# Substitutions in a nanobody designed against a LysR family regulator

The target was a LysR family transcriptional regulator from Alphaproteobacteria, possibly a single domain of it.

Target sequence: MRCILNTNKKKLIKIRIQIKNEFYIGPGKILLLEKIGEKGSISKAAESIGLSYKKAWKLIDELNRYSSKKLVYAKSGGKGVRGSQLTNEGKTFINIFRNIESKLTKLTIKEKKDLESLFSDI

Starting nanobody (the binder), numbered sequentially along the chain: QVQLVESGGGLVQVGGSLRLSCVVSGSTFDTYIVGWYRQAPGKRREMVADITNIGIATYAGSVKGRFTISRDNAKKTSYLQMNNVKPEDTGVYYCRLFGLSDYWGQGTQVTVSS

Folding the sequences together gives this model.
């Protein structure tokens, strides 16, 4: 139970933000986007986080359908449709989400003491 | 009301080093990605590097290993450390702040002489 190790602040909370009806953003979609930016490939990104390629594509398609501008697209001019990249909008989306997550984590650390007082550490 | 002011440009010899600074006022800085771009005469403006609010940097292939982008969110400042400069690095260097909005500085000239 990794969340029990509160000294690793990146896993203290999991947030899910409703953007539109039927469309939510959580840590899974954000992690996939980050890995695409790092790896330059949807296939390699999916592998690095334990997703099937088909599942990763479905998530990317959903993200691009709901977004006013594409967040990810395949490289078309570089030979091999295997490449992918984040758009500036994709980078911006990740940046906003991680900033929100950071602020909420800080607030949670500050306020969590009272909640913990209701439970035994042992 | 958002202002981006670049500084640190000038003349530098091939193989030398130069550090550019971009100070931002009038924004929440920490919600934006900071980018450095350059434009040589007769060429299109090209990305050099960008850095997220949490410090993840991306570089153009032509500068990777020679340039380092950094940011100090408390000072609302970004730095571009340019090492081992080449004649091809000559141009006007622009700071960019992008996110929900998109802001550009006026640029600072870098000239690499042999």
């Amino acid at each position: 139970m990794r969340c029990i190790l509160n000294t690793n602040k990146k896993k203290l909370i999991k947030i899910r933000i409703q953007i539109k009806n039927e469309f939510y953003i959580g840590p899974g979609k954000i992690l996939l986007l980050e890995k695409i930016g790092e790896k330059g490939s949807i296939s390699k990104a999916a592998e690095s986080i334990g997703l099937s390629y088909k599942k990763a594509w479905k998530l990317i398609d959903e993200l691009n359908r709901y977004s006013s501008k594409k967040l990810v697209y395949a490289k078309s001019g570089g030979k091999g449709v295997r490449g992918s990249q984040l758009t500036n909008e994709g980078k911006t989306f990740i940046n906003i989400f991680r900033n929100i997550e950071s602020k909420l984590t800080k607030l949670t650390i500050k306020e969590k003491k009272d909640l913990e007082s209701l439970f035994s550490d042992i | 009301q958002v202002q981006l002011v670049e500084s640190g440009g000038g003349l530098v010899q091939v193989g030398g080093s130069l550090r550019l600074s971009c100070v931002v006022s009038g924004s929440t800085f920490d919600t934006y990605i900071v980018g450095w771009y350059r434009q040589a005469p007769g060429k299109r403006r090209e990305m050099v590097a960008d850095i997220t609010n949490i410090g993840i940097a991306t570089y153009a292939g032509s500068v990777k290993g020679r340039f380092t982008i950094s940011r100090d969110n408390a000072k609302k400042t970004s730095y571009l450390q340019m090492n081992n400069v080449k004649p091809e690095d000559t141009g006007v260097y622009y700071c960019r702040l992008f996110g929900l909005s998109d802001y550009w500085g006026q640029g600072t000239q870098v000239t690499v002489s042999s």

All structures and outcomes came from a structure prediction model and its scoring of the interface, and none was confirmed by experiment.

## p.Asp30Ser + p.Asp50Trp + p.Thr58Gln

This variant underperformed the starting design in silico. Binder Asp50, in CDR2, had formed a salt bridge with target Lys91, whereas Asp30 (CDR1) and Thr58 (CDR2) had no consistent contact. The variant could not be placed reliably on the target. Replacing the carboxylate with a bulky, neutral indole was a plausible cause, although the substitutions were not separated.

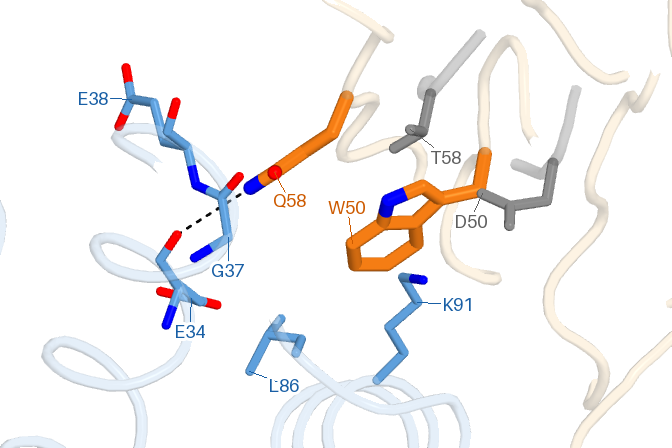
p.Asp50Trp and p.Thr58Gln near target Glu34, Glu38 and Lys91, with old side chains in gray, new ones in orange and target residues in blue. The close-ups each come from a single predicted structure, whose polar contacts are dashed; the description keeps to bonds found in a majority of the models.

## p.Asp30His + p.Tyr32Ser + p.Asn53Asp + p.Leu100Val

The combination was inferior to the starting design by the score. In the binder, Tyr32 (CDR1) had grazed target Asn95, the backbone of Asn53 (CDR2) had hydrogen-bonded to that residue, and Leu100 (CDR3) had rested against target Ile96. No dependable binding mode emerged. The smaller side chains or the new charge at 53 could have been responsible.

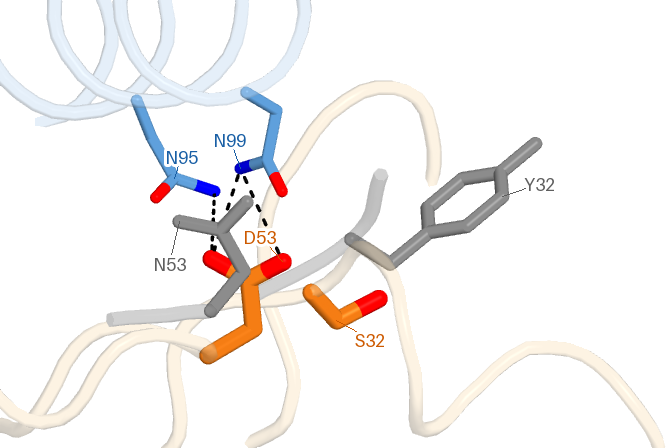
p.Asn53Asp and p.Tyr32Ser with target Asn95 and Asn99.

## p.Ile54Thr

This substitution left the score essentially unchanged, and the starting design remained the current lead. Neither isoleucine nor threonine at this CDR2 position touched the target consistently, which probably explained the indifference to polarity. Binder Asp50 gained packing against target Lys91, without evident benefit.

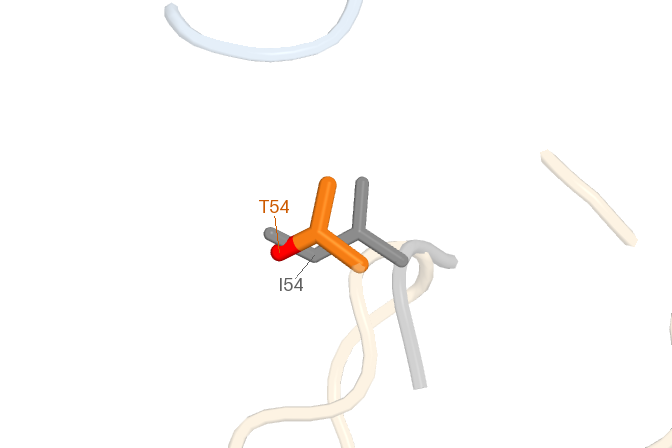
p.Ile54Thr, with no target residue close enough to be drawn.

## p.Gly99Lys

Lysine at this CDR3 position was expected to hurt. Binder Gly99 had only brushed target Thr92, and the variant had no trustworthy placement. A long, charged side chain may not have fitted there, or the loop may have needed the backbone freedom of glycine.

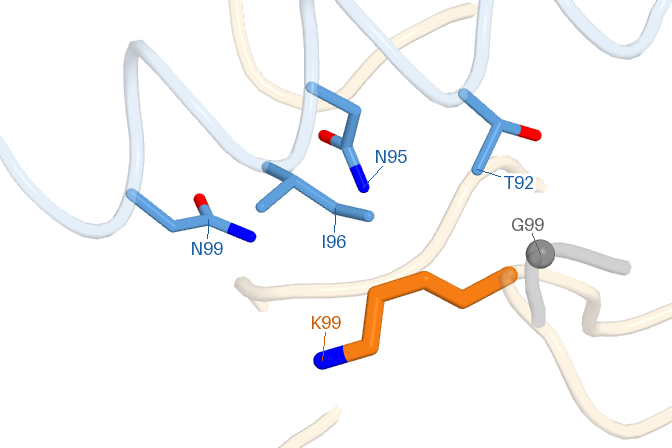
p.Gly99Lys with target Thr92, Asn95, Ile96 and Asn99.

## p.Asp50Glu + p.Arg96Thr + p.Phe98Gln + p.Leu100Tyr

Together these substitutions underperformed the current lead in silico. Binder Phe98 and Leu100 had packed against target Asn88 and Ile96, respectively, and binder Arg96, also in CDR3, had lightly touched Asn88. The model found no convincing pose. Glutamate preserved the charge facing target Lys91, so its extra length or the altered CDR3 packing may have been at fault.

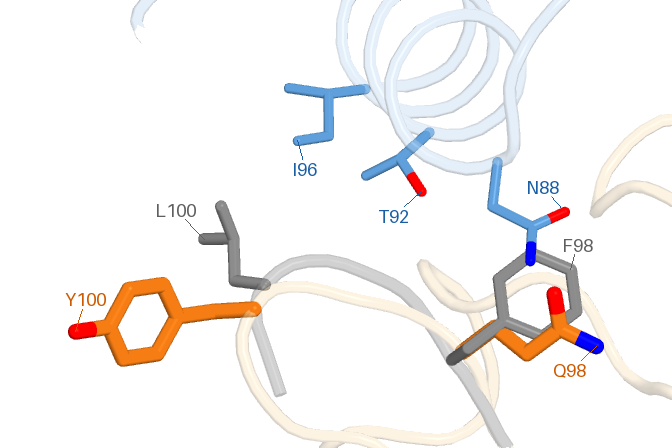
p.Leu100Tyr and p.Phe98Gln, laid onto the earlier design's pose, with target Asn88, Thr92 and Ile96.

## p.Asp50Ser

The serine variant was inferior by the score. It removed the binder's salt bridge to target Lys91 and yielded no reliable pose. Because serine is small and nothing else changed, the result pointed to the lost charge pair rather than to crowding.

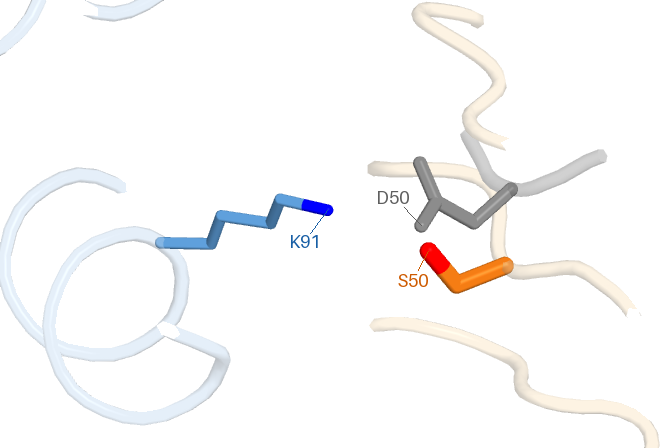
p.Asp50Ser with target Lys91.

## p.Ile33Leu

This CDR1 substitution was expected to hurt. Binder Ile33 had lain against target Lys91 and Asn95, and with leucine the complex became uncertain. The two isomers are similarly hydrophobic, so shape probably mattered: isoleucine branches at the β-carbon, and leucine one carbon farther out.

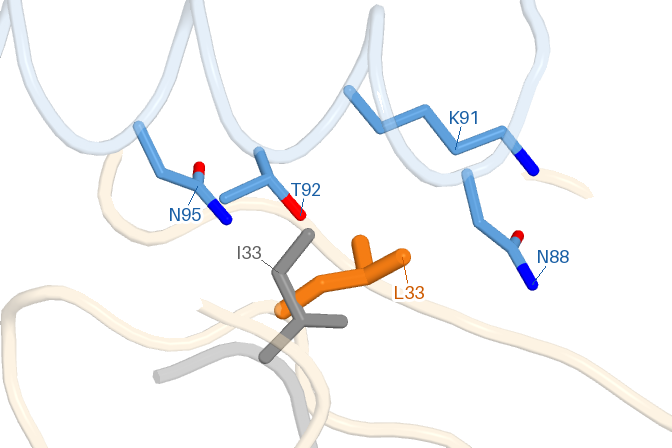
p.Ile33Leu with target Asn88, Lys91, Thr92 and Asn95.

## p.Thr52Ile + p.Ile54Val + p.Phe98Trp

This variant outperformed the starting design in silico by a wide margin and became the current lead. The binder shifted on the target. In CDR2, Thr52 had scarcely reached target Asn95, whereas Ile52 packed against target Lys91 and Ile94. Val54 met target Arg98, where Ile54 had lacked a stable partner. Trp98, like the phenylalanine before it, lay against target Asn88.

Binder Asp50 also gained packing on Lys91, and binder Asn53 added hydrogen bonds to Asn95, including to its backbone. Aliphatic side chains plausibly suited Ile94 and the hydrocarbon stems of Lys91 and Arg98, but this variant alone could not apportion the gain.

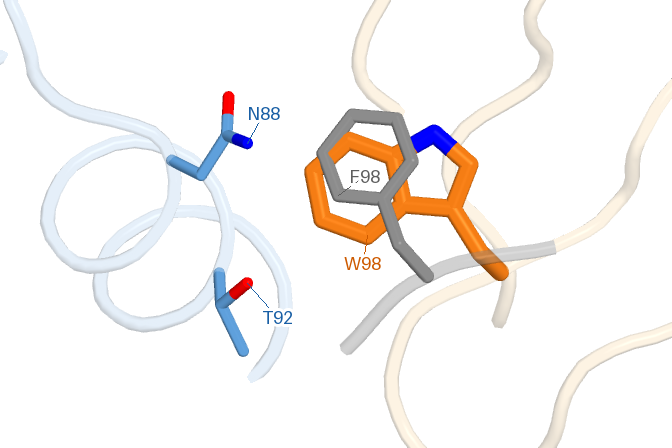
p.Phe98Trp with target Asn88 and Thr92.

## p.Trp98Phe

Restoring phenylalanine was expected to help, and this variant became the current lead. Both rings packed against target Asn88, so the differences lay elsewhere. Binder Tyr32 gained a backbone hydrogen bond to target Asn95 as binder Thr31 lost one. Binder Ile33 moved its packing from Asn95 to Asn88, Ile52 picked up Asn95, and Asp50 lost its packing on target Lys91 while keeping the salt bridge.

The smaller ring may have let the loops settle more favorably. The reversion also indicated that the preceding gain came from Ile52, Val54 or both, rather than from tryptophan.

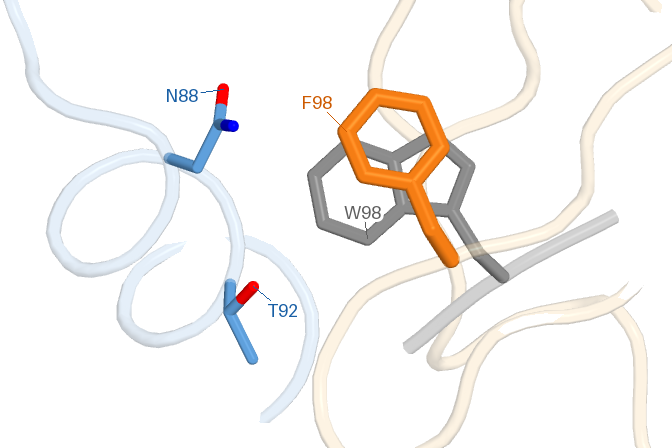
p.Trp98Phe with target Asn88 and Thr92.

## p.Ile56Leu + p.Phe98Leu + p.Gly99Leu

The triple-leucine variant was far inferior to the current lead by the score. Binder Ile56 (CDR2) had nestled against target Glu34, Gly37 and Glu38, and Phe98 against target Asn88. No credible complex was predicted. Altered branching at 56, loss of the ring at 98 and added bulk at 99, beside target Thr92, were all candidate causes; the last echoed p.Gly99Lys.

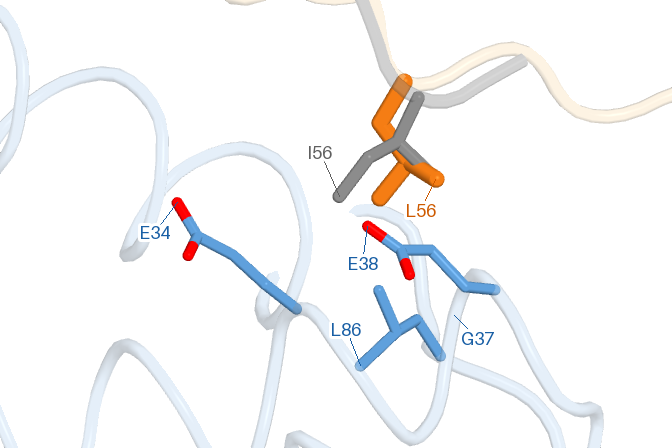
p.Ile56Leu with target Glu34, Gly37, Glu38 and Leu86.

## p.Asn53Ser

Serine performed on a par with the current lead in silico and was not carried forward. Binder Asn53 had packed against target Asn95, hydrogen-bonded to it through its own backbone, and bonded to the Asn95 backbone as well. Ser53 gave up the packing and the bond to the target backbone, but kept its own backbone bond and made another hydrogen bond to Asn95. A small, neutral polar residue apparently sufficed.

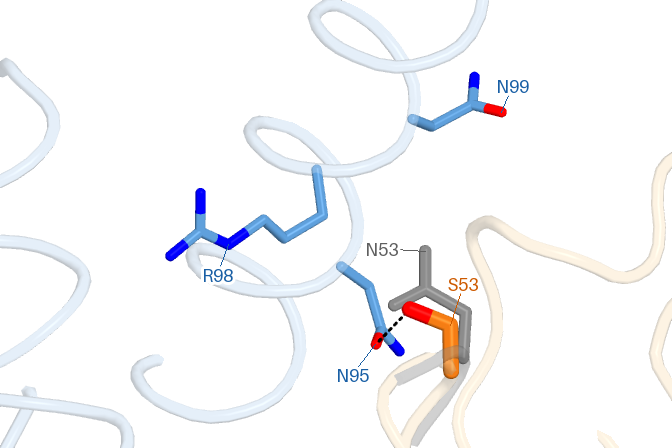
p.Asn53Ser with target Asn95, Arg98 and Asn99.

## p.Asp50Arg + p.Ile52Pro + p.Asn53Asp + p.Val54Phe

This set of CDR2 substitutions was expected to hurt severely. The original residues had engaged target Lys91, Ile94, Asn95 and Arg98, and the variant had no dependable pose. Arginine put a positive charge where Asp50 had paired with Lys91, proline constrained the backbone, aspartate added charge beside Asn95, and phenylalanine added bulk beside Arg98. Any of these could have contributed.

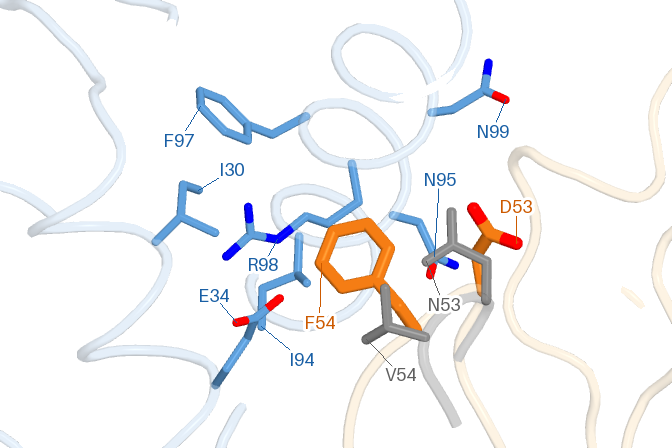
p.Val54Phe and p.Asn53Asp, laid onto the earlier design's pose, with target Ile94, Asn95, Phe97 and Arg98.

## p.Asp30His + p.Ile33Met + p.Asp50Tyr + p.Ile52Trp

In silico, this variant greatly underperformed the current lead. Binder Ile33, Asp50 and Ile52 had all converged on target Lys91, while binder Asp30 had only skimmed target Asn95 and Asn99. The model could not position the variant with confidence. Losing the salt bridge while crowding Lys91 with large aromatic rings was a reasonable, though unisolated, explanation.

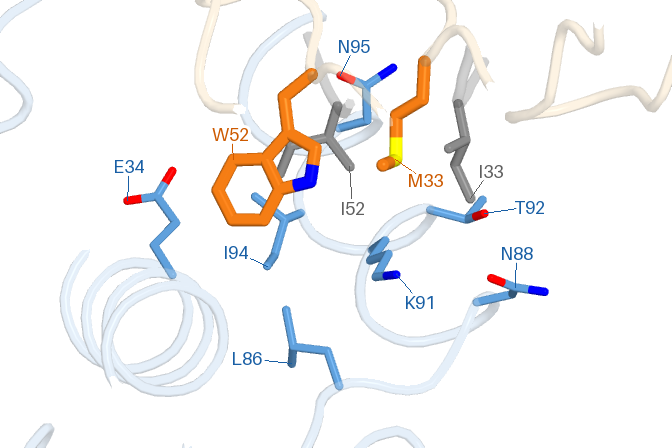
p.Ile52Trp and p.Ile33Met with target Asn88, Lys91, Ile94 and Asn95.

## p.Thr31Leu + p.Tyr32His + p.Ile33Thr + p.Leu100Ile

This variant was superior by the score and became the current lead, with all of its substitutions carried forward. In CDR1, Leu31 kept the packing of Thr31 on target Asn99 and extended it to target Ile96. His32 only grazed target Asn95, losing the backbone hydrogen bond of Tyr32. Thr33 hydrogen-bonded to Asn95, whereas Ile33 had packed against target Asn88 and Lys91. In CDR3, Ile100 retained contact with Ile96 but gave up target Thr92.

Elsewhere in the binder, Asp50 regained packing on Lys91, Ile52 stopped packing on Asn95, and Thr58 lost a hydrogen bond to Lys91. Nonpolar cover for Ile96 and a hydroxyl partner for Asn95 may have outweighed the losses, although no substitution could be credited individually. Unlike the leucine tried earlier, threonine preserved β-branching at 33.

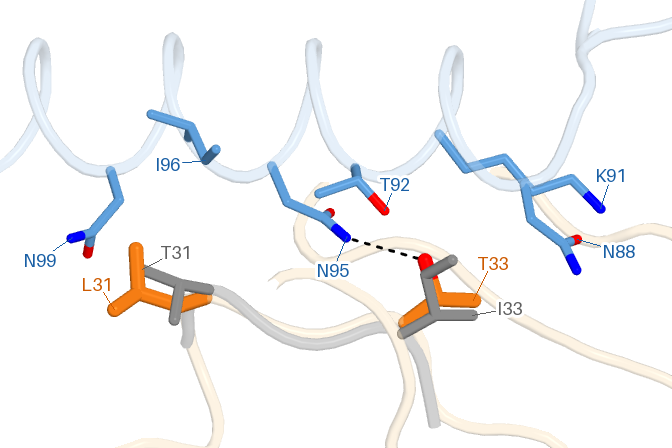
p.Ile33Thr and p.Thr31Leu with target Lys91, Asn95, Ile96 and Asn99.

## p.Asn53Pro + p.Arg96Asn + p.Gly99Tyr

By the score, this combination was markedly inferior to the current lead. Binder Asn53 had been hydrogen-bonded to target Asn95, while binder Arg96 and Gly99 had made only marginal contact with target Asn88 and Thr92. No reliable pose remained. Proline lacks both a backbone NH and a polar side chain, and tyrosine again filled the glycine position, so either might have disrupted the fit.

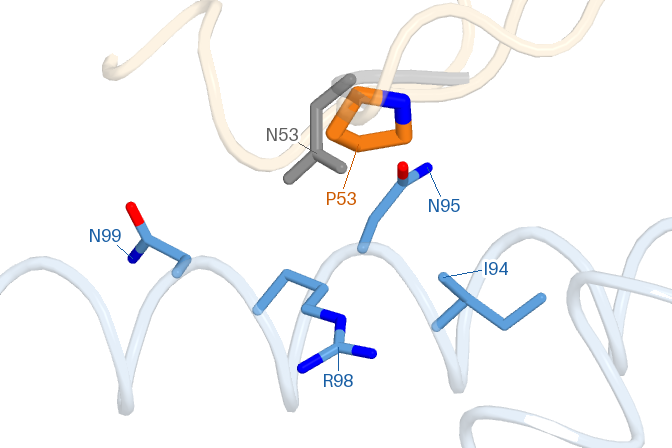
p.Asn53Pro, laid onto the earlier design's pose, with target Ile94, Asn95, Arg98 and Asn99.

## p.Asp30Ser + p.Thr33Gln + p.Asn53Asp

These substitutions were expected to hurt substantially. Binder Thr33 and Asn53 had both hydrogen-bonded to target Asn95, with Asp30 at the fringe of the interface, and the variant's placement was uncertain. Glutamine may have been too long at 33, and aspartate lacks the side-chain donor that asparagine and serine offered at 53. Neither effect was isolated.

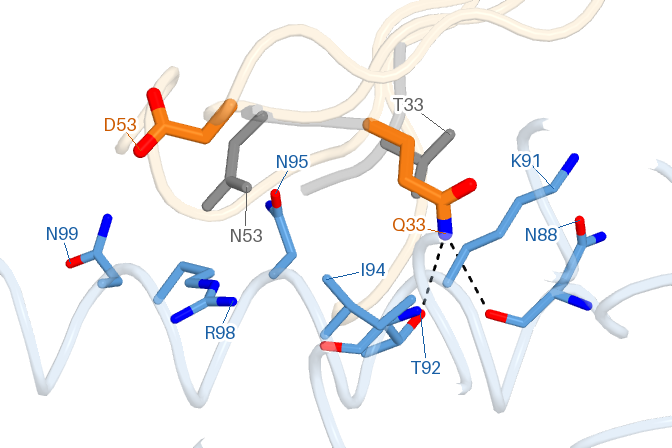
p.Thr33Gln and p.Asn53Asp with target Lys91, Asn95, Arg98 and Asn99.

## Final design and interface preferences

The best design overall carried p.Thr31Leu + p.Tyr32His + p.Ile33Thr + p.Thr52Ile + p.Ile54Val + p.Leu100Ile. It far outperformed the starting design in silico, and its interface was predicted with moderate confidence.

Final sequence: QVQLVESGGGLVQVGGSLRLSCVVSGSTFDLHTVGWYRQAPGKRREMVADIINVGIATYAGSVKGRFTISRDNAKKTSYLQMNNVKPEDTGVYYCRLFGISDYWGQGTQVTVSS

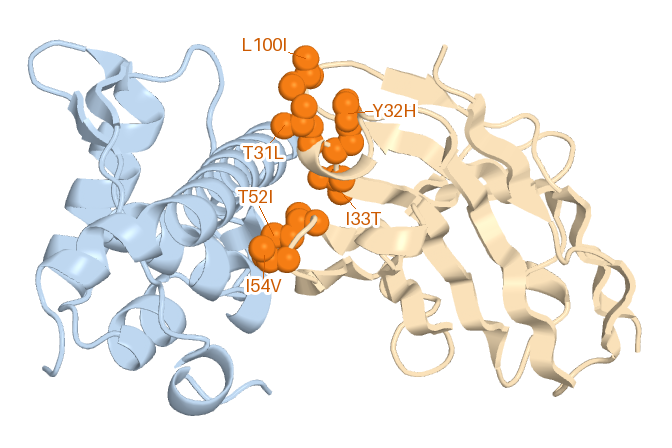
The final complex, with the target in pale blue, the binder in pale orange and side chains that differ from the start as orange spheres.

The predictions favored a binder centered on the target helix running from Asn88 to Asn99. Target Lys91 was best matched by aspartate at binder position 50, and target Asn95 by compact, neutral hydrogen-bonding residues: threonine at 33 and asparagine or serine at 53. Around these, the favored binder side chains were aliphatic, with Ile52 against Lys91 and Ile94, Val54 against Arg98, Leu31 against Ile96 and Asn99, and Ile100 against Ile96. Binder Ile56 covered target Glu34, Gly37 and Glu38, and phenylalanine at 98 was preferred to tryptophan against target Asn88.

The clearest changes to avoid, each disfavored on its own, were serine at binder position 50, leucine at 33 and lysine at 99. On weaker evidence from combined substitutions, the predictions also argued against other replacements of Asp50 or Gly99, long side chains at 33, aspartate at 53, proline at 52 or 53, and large aromatic residues at 52 or 54.